# A nanobody against a pyridoxamine 5'-phosphate oxidase family protein

The target was a pyridoxamine 5'-phosphate oxidase family protein from Acidimicrobiales, or possibly one domain of it. The site spanned several strands, a short helix and a proline-rich loop. All structures and binding effects described here were computed rather than measured, and may be mistaken.

Target sequence: MWIDQRGSEVLPRGESLRLLAAAAKEGAVGRLAVSTPGAPVLHPVNFAFEEGVVVVRIGVGSMARHVPGNLVAFEVDGIESEPGRAGGVAWSVLVRGLATSLDTVGAATSEFASSPLPMVPEPGEHVVAIRPDVVTGRRFAVGTSVLTGDRGE

Starting nanobody: EVQLVESGGGTVQPGGSLRLSCEVSGTTFLPALMGWDRQAPGKQRELVATISVLGITKYADSVKGRFAISRDKDKNTVYLEMNNLKPEDTAVYYCDVVLFNPRTGEFRRSWGQGTQVTVSS

Co-folded model of the target and the binder:
């Protein structure tokens, strides 16, 4: 969706994170983007939001090579109905931050350092935490073409 | 300060069942991995089961099909359902968690004090 100049509301960080948490709880699909040599890559992902971080599972391929240890972007959006309003109110939350692999636990410290290492994930499965360093939340009307038909996009 | 509270151990007959639980408290760190180790007398500690923050589970071969690990995100608690218990399962079972600090990027691994499970007739 193209966000135009008509009434896009910038949301506070707290409200943006509440929308993100609610979407995670409802099983919404997010989008994870990363820069790669040549072009950015964007994929839909299922996600969780726990203890202030976005958690995703990514498969093998360009995501596995380029996401862990790098700055990434994560986006989720939705539509809310409002009584008496034509169309709806859309919202979006964009998170940018460092992606950290949760797959390996080589940094763990304990009085039982000689104990067995935690499970290594199966090949082709990677669990990544994304810290919400920069959070951009927006709310905007989703109008009919009659109301917005004179705009170029 | 991280605190791990284990419960549910005890003595059962072969073929019996027990449910262990471990509640993690005193931290805002993300529990990246939660699970259970065990140590039988005279043996090395071994990993029994783990569950990731996204619910991915893994089991030692010796317990597959008999044990089930699960977590309750709201209570920050991990459970181990142990069914069809055998004398070989007799051990001290330790809650085993890997915590991720999202502010620093650091990991911390903690174990509980252990709970005895004894399978005997």
């Amino acid at each position: 969706m193209w966000i135009d100049q008509r009434g896009s509301e910038v949301l506070p960080r707290g409200e943006s994170l509440r929308l993100l948490a609610a979407a995670a709880k409802e099983g919404a699909v997010g989008r994870l983007a990363v820069s790669t040599p040549g072009a950015p890559v964007l994929h839909p992902v299922n996600f969780a939001f726990e203890e202030g971080v976005v958690v995703v599972r990514i498969g093998v391929g360009s995501m596995a090579r380029h996401v862990p240890g790098n700055l990434v972007a994560f986006e989720v959006d939705g539509i809310e109905s409002e009584p008496g309003r034509a169309g709806g109110v859309a919202w979006s939350v964009l998170v940018r931050g460092l992606a950290t692999s949760l797959d390996t636990v080589g940094a763990a410290t304990s009085e039982f350092a000689s104990s067995p290492l935690p499970m290594v994930p199966e090949p082709g499965e990677h669990v990544v935490a994304i810290r919400p360093d920069v959070v951009t939340g927006r709310r905007f009307a989703v109008g009919t073409s009659v109301l917005t038909g004179d705009r170029g996009e | 300060e991280v605190q791990l509270v284990e419960s549910g151990g005890g003595t059962v007959q072969p073929g019996g069942s027990l449910r262990l639980s471990c509640e993690v408290s005193g931290t805002t760190f993300l529990p990246a991995l939660m699970g259970w180790d065990r140590q039988a007398p005279g043996k090395q500690r071994e990993l029994v089961a783990t569950i990731s923050v996204l619910g991915i589970t893994k089991y030692a071969d010796s317990v597959k099909g008999r044990f089930a690990i699960s977590r309750d995100k709201d209570k920050n608690t991990v459970y181990l359902e142990m069914n069809n218990l055998k004398p070989e399962d007799t051990a001290v079972y330790y809650c085993d968690v890997v915590l991720f600090n999202p502010r620093t990027g650091e990991f911390r691994r903690s174990w509980g004090q252990g709970t005895q499970v004894t399978v005997s007739s």

Residues are numbered sequentially along each chain, without an antibody numbering scheme. At the start, the binder's CDR1 and CDR2 lay against the strands carrying target V53 and V55, CDR3 covered target L102 and A129, and the framework met the helix and loop from target F112 to M119. Each mutant carried two edits to the binder and was compared with the parent, the best design up to that point.

## The CDR loops and the target's strands

The first mutant combined L54Q with F107S, and predicted affinity decreased sharply. In the parent, binder L54 had rested on target V55, V56, R57 and V127, and binder F107 on target L102. The mutant could not be placed reliably on the target. Both edits put polar groups where nonpolar ones had been, a plausible cause, though their shares could not be separated.

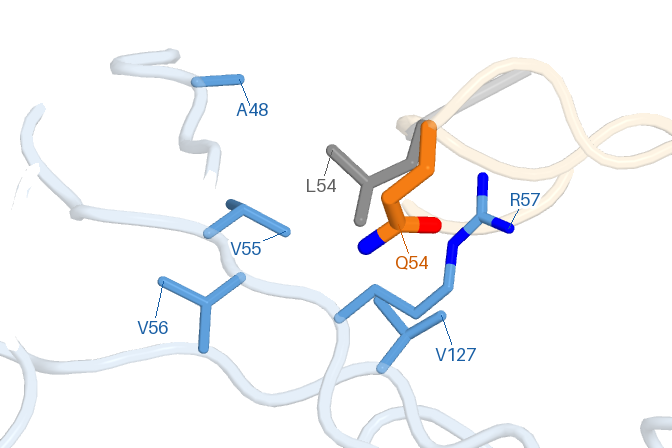
L54Q, laid onto the parent's pose near target V55, V56, R57 and V127, with the old side chain gray, the new one orange and target residues blue. Throughout, dashed lines are the polar contacts of just the one model drawn; some don't hold up in repeat predictions, and the text doesn't count them.

I56F with F100L was computed to be strongly unfavorable, and no dependable pose emerged. Binder I56 had lain against target R57, while the ring of binder F100 had covered target T100, L102 and A129. Leucine is hydrophobic too, but may have been too small to fill that space.

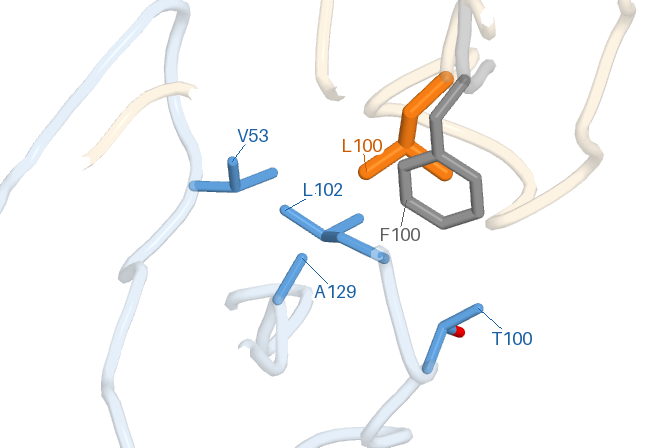
F100L beside target V53, T100, L102 and A129.

Pairing F29Q with R109F gave a much poorer predicted binder. Binder F29 had only grazed target E51, whereas binder R109 had hydrogen-bonded to the backbone of target P116 and leaned on P118. Phenylalanine cannot make that bond, but the mutant's placement was too uncertain to show which edit mattered.

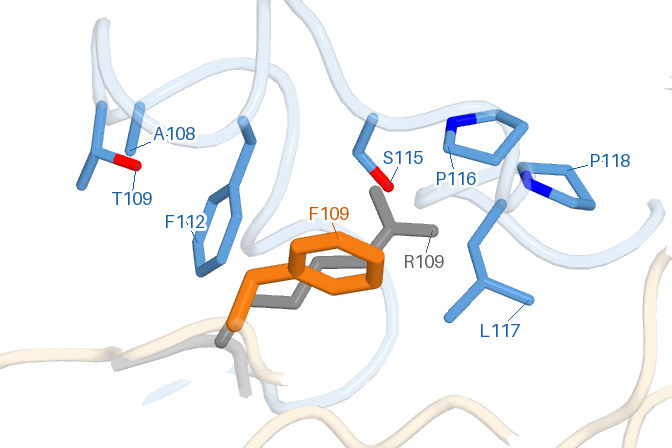
R109F near target F112, S115, P116 and P118.

For K58W with P102E, the predicted effect was strongly negative, and the binding geometry was left unresolved. Binder K58 had touched target M119 and donated a hydrogen bond to the V120 backbone. Binder P102 had sat on target V53, with a backbone hydrogen bond to R131. A bulky ring in place of the lysine, or a charge next to the valine, could each have been costly.

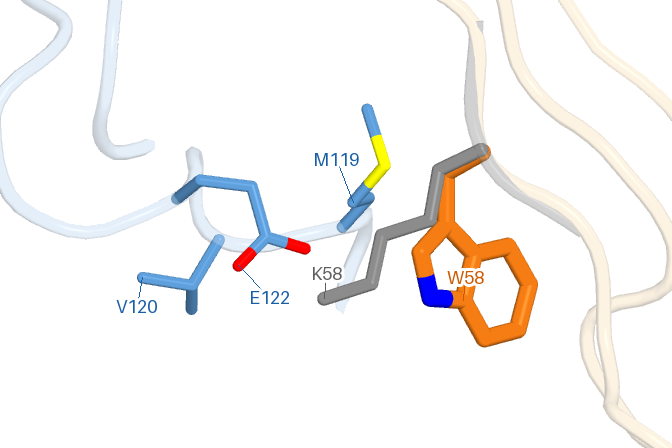
K58W, laid onto the parent's pose, with target M119, V120 and E122.

L30Q and T57Q together lowered predicted affinity greatly, leaving no trustworthy model of the complex. Binder L30 had lain across target E50, E51 and V53, while binder T57 had no persistent partner. The loss of leucine's nonpolar surface was therefore the likelier cause, although it was not tested alone.

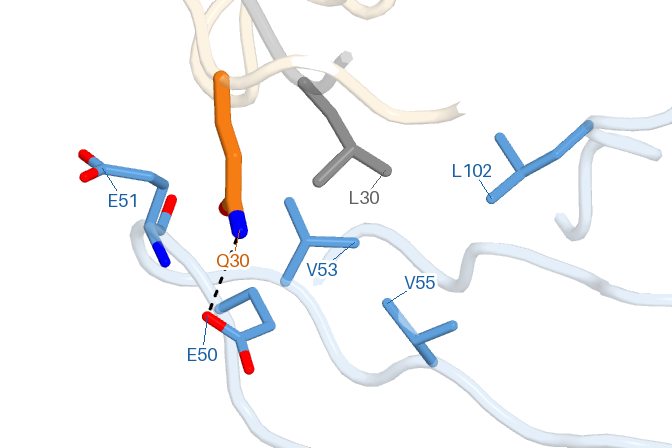
L30Q with target E50, E51, V53 and V55.

L54M with V98M left predicted affinity about unchanged. Binder M54 kept target V55 and V127 and exchanged V56 and R57 for F47, while binder M98 met target V105 as the valine had. Both sites seemed to accept a flexible hydrophobic chain. The starting design remained the parent.

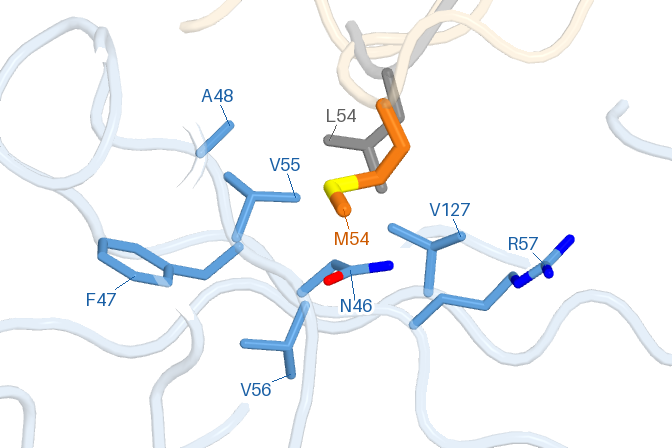
L54M among target F47, V55, V56, R57 and V127.

## CDR3 and the neighboring CDR2 patch

The mutant carrying P102I and R109K was a better predicted binder and became the parent. Binder I102 retained target V53 and extended to A129, I130 and R131, though proline's backbone hydrogen bond was gone. Binder K109 left target P116 and P118 for F112.

The pose also shifted. Binder L30, L54 and I56 gained target V55, F47 and P121 respectively, while binder L30, A32 and R45 lost target E51, L102 and P116. Isoleucine's fuller cover of a largely nonpolar strand may have helped, but neither edit could be credited alone.

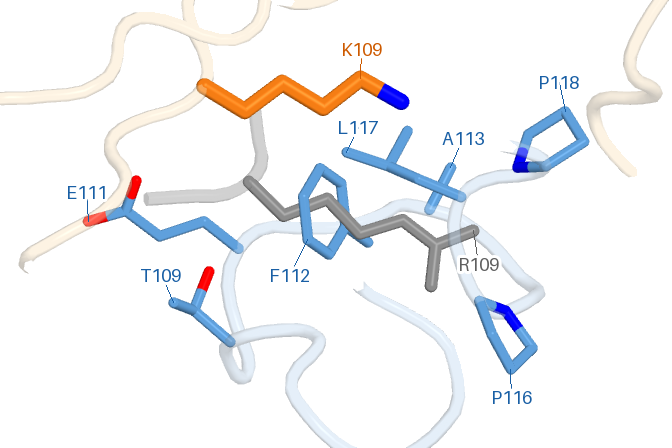
R109K near target F112, A113, P116 and P118.

K58N with F100Y was computed to be unfavorable. Binder Y100 preserved the ring's contacts and added a hydrogen bond to target T100. The shorter binder N58, however, lost both target P118 and the bond to the V120 backbone, and as the pose moved, binder I56 left target P121. The new hydrogen bond apparently did not repay those losses.

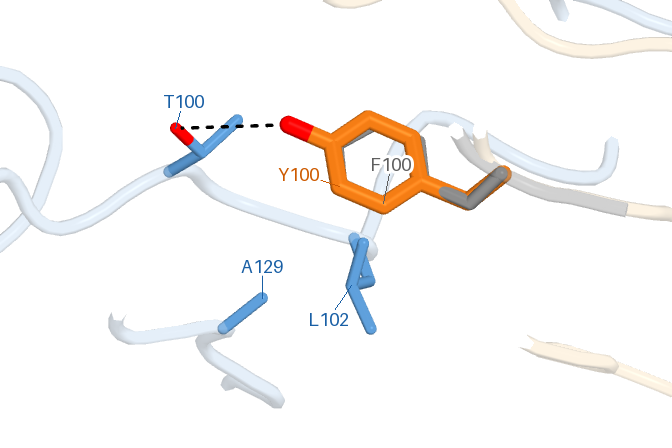
F100Y against target T100, L102 and A129.

The predicted effect of L54F with I56L was roughly neutral, so the parent was retained. Binder F54 added target N46 and V56 to the leucine's contacts. Binder L56 gave up target P121 and merely brushed E122 and E125, and binder V53 lost target E50. Gains and losses may have cancelled.

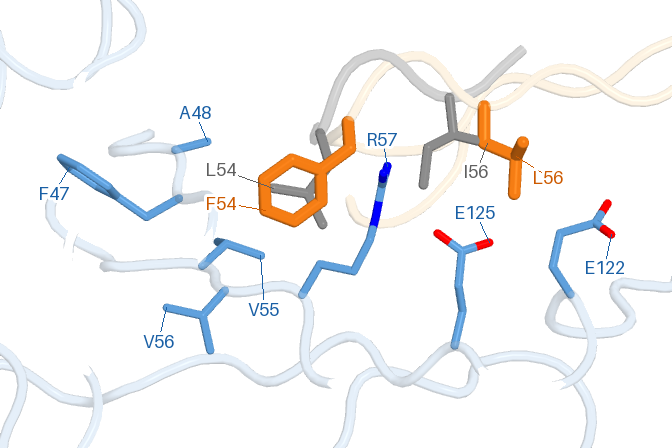
L54F and I56L with target F47, V55, V56, R57, E122 and E125.

With T28S and R103W, predicted affinity increased, and both edits were carried forward. Binder position 28 stayed at the fringe of target E51. Binder R103 had hardly reached target R131, but W103 lay against both R131 and P132. An indole can stack on arginine and proline without bringing like charges together, which made it the more probable contributor.

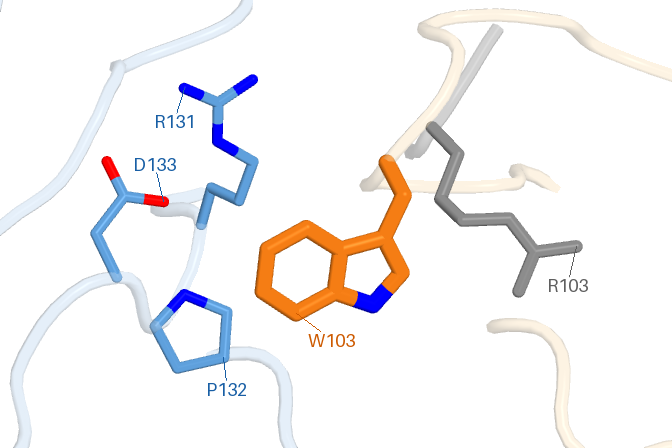
R103W beside target R131, P132 and D133.

## The center and rim of the interface

L33I with I56R had a strongly negative predicted effect. Binder residue 33 moved from target M119 to A107, and binder R56 found no lasting partner where isoleucine had skimmed target R57 and V127. The pose shifted, and binder L30, V53 and L54 all lost target V55. In return they made only scattered gains: binder L30 reached target E51 and binder V53 reached target V127, while binder S52 hydrogen-bonded to target D103. Uncovering target V55 probably outweighed these.

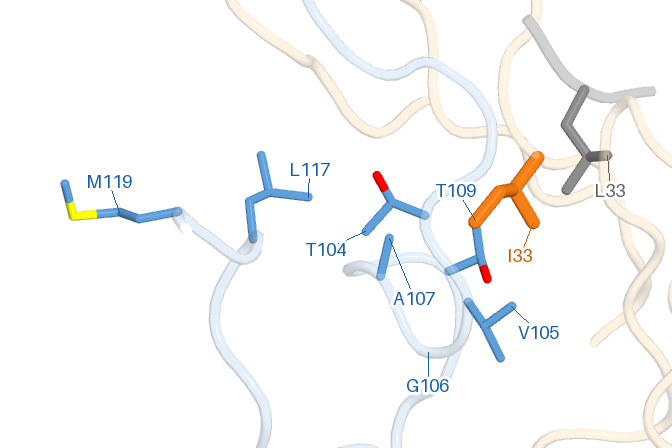
L33I near target V105, A107, L117 and M119.

V53K with F100Y produced a far poorer predicted binder, with no credible pose. In the parent, binder V53 had contacted target E50 and V55, and binder F100 had covered its usual patch. Tyrosine had fitted that patch in an earlier model, so suspicion fell on the lysine, whose charge could have been buried against target V55. Tyrosine could not be cleared, however, since both mutants containing it fared worse.

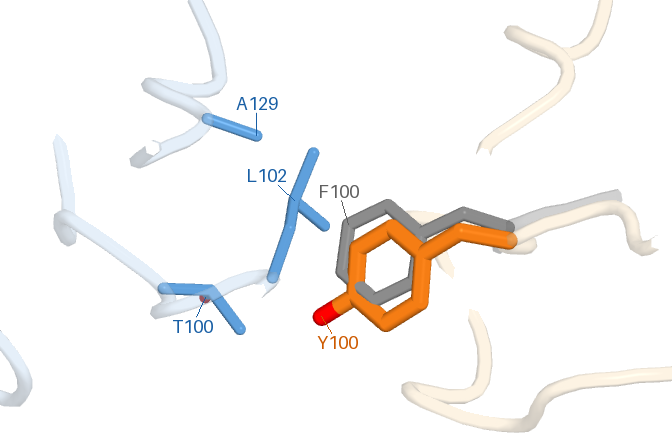
F100Y with target T100, L102 and A129.

L33G with F107T was computed to make little difference and was not kept. Binder G33 lost target M119, and binder T107 held target V105 but not L102. Neither lost contact appeared essential in this parent. Since glycine was tolerated, the earlier result with L33I was unlikely to reflect simply a need for leucine.

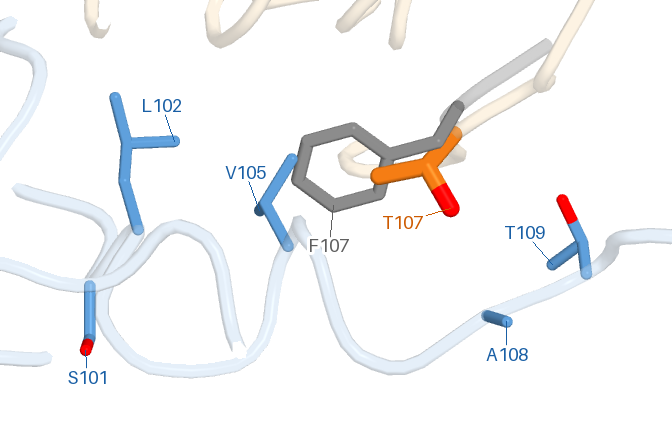
F107T near target L102, V105 and A108.

Predicted affinity decreased steeply with F29S and W103R. Binder position 29 remained marginal to target E51, but the restored binder R103 lost tryptophan's hold on target R131 and P132. Binder I102 also slipped off target A129 and I130, although binder L54 gained target V56. This supported a role for tryptophan, with the caveat that removing F29 might have disturbed CDR1 itself.

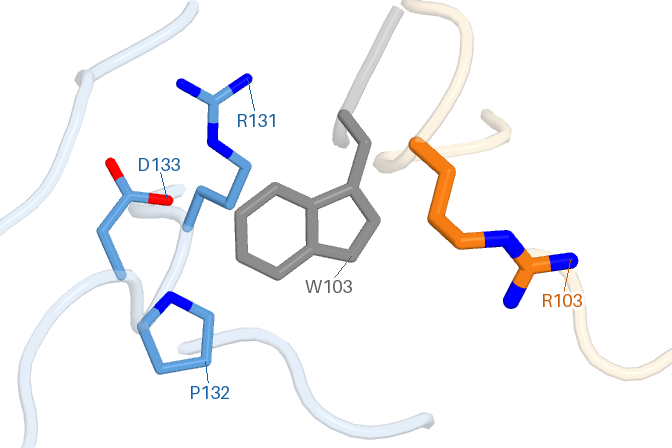
W103R beside target R131, P132 and D133.

## CDR2 and the surface around target R57

S28N with I56R had essentially no predicted effect, and the parent stood. Binder N28 was as peripheral as the serine had been. This time binder R56 formed a salt bridge with target E125, and binder K58 gained target E122. The new arginine also sat close to target R57, so repulsion may have offset attraction. I56R alone was thus unlikely to account for the large loss seen when it accompanied L33I.

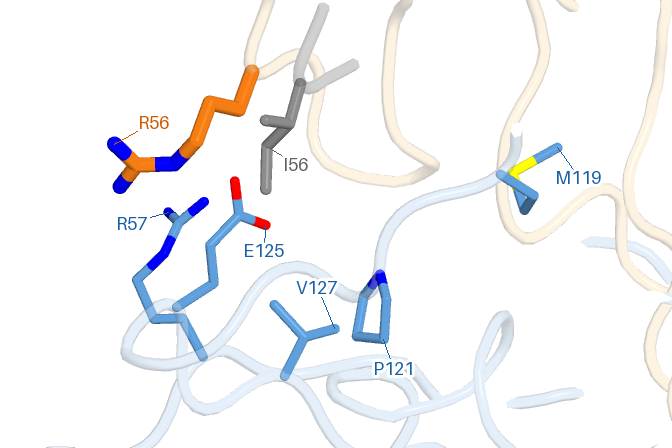
I56R among target R57, P121, E125 and V127.

S52M with L54M was computed to be favorable, and this mutant became the parent. Binder S52 had scarcely touched target M119, whereas M52 reached target L102, P121 and V127. Binder M54 kept target V55 and R57 and traded A48 and V127 for N46, F47 and V56. Binder R45, L47 and K58 gained target P116, P118 and P121 respectively. Because L54M had been part of a neutral pair in an earlier parent, filling the nonpolar space at position 52 was the likelier source of the gain, although the methionines may have worked together.

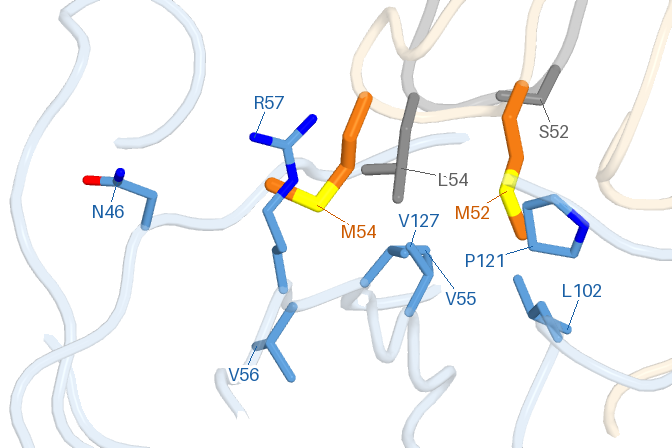
S52M and L54M against target N46, V55, V56, R57, L102, P121 and V127.

I56F with V98A gave a comparable predicted binder and was not adopted. Binder F56 added target P121 and V127 to isoleucine's contacts with R57 and E125. Meanwhile binder A98 nearly lost target V105, and binder W111 lost target S115. The larger ring may have compensated for the trimmed valine. Its tolerance here also pointed to F100L as the more harmful edit in the earlier pairing.

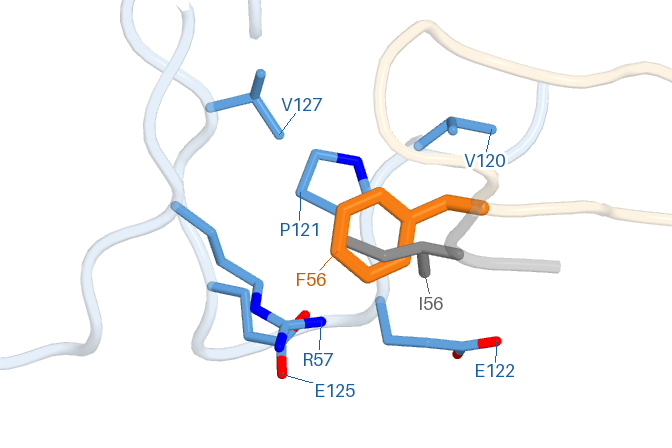
I56F near target R57, P121, E125 and V127.

## What the target wanted from a binder

The best design carried T28S, S52M, L54M, P102I, R103W and R109K. It was a far better predicted binder than the starting nanobody, and its interface was modelled with confidence.

Final nanobody: EVQLVESGGGTVQPGGSLRLSCEVSGTSFLPALMGWDRQAPGKQRELVATIMVMGITKYADSVKGRFAISRDKDKNTVYLEMNNLKPEDTAVYYCDVVLFNIWTGEFRKSWGQGTQVTVSS

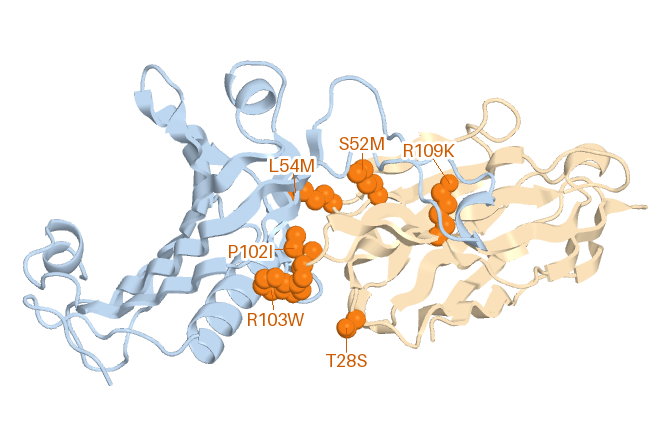
The whole final complex, with the target pale blue, the binder pale orange and the side chains that differ from the start as orange spheres.

The predictions favored broad nonpolar cover of the target's strands. Binder L30, V53 and M54 enclosed target V55, and position 54 accepted leucine, methionine or phenylalanine. A long hydrophobic chain at binder position 52 reached target L102, P121 and V127. In CDR3, the preferred set was phenylalanine at 100 over target L102 and A129, isoleucine at 102 along target A129 to R131, and tryptophan at 103 against target R131 and P132.

Charged residues belonged around this core. Binder R71 paired with target E50, binder K58 lay along target P121 and E122, and binder K109 hydrogen-bonded to the backbone of target S115, with binder W111 alongside on target F112. Binder positions 28, 56 and 98 appeared more permissive.

The predictions argued against polar or charged side chains at binder positions 30, 53, 54 and 102, against replacing F29, K58 or F100, and against changes that pulled the binder off target V55. Because every edit came with a partner, these preferences remained inferences. An added hydrogen bond or salt bridge did not ensure a gain, while each predicted improvement came with wider nonpolar contact.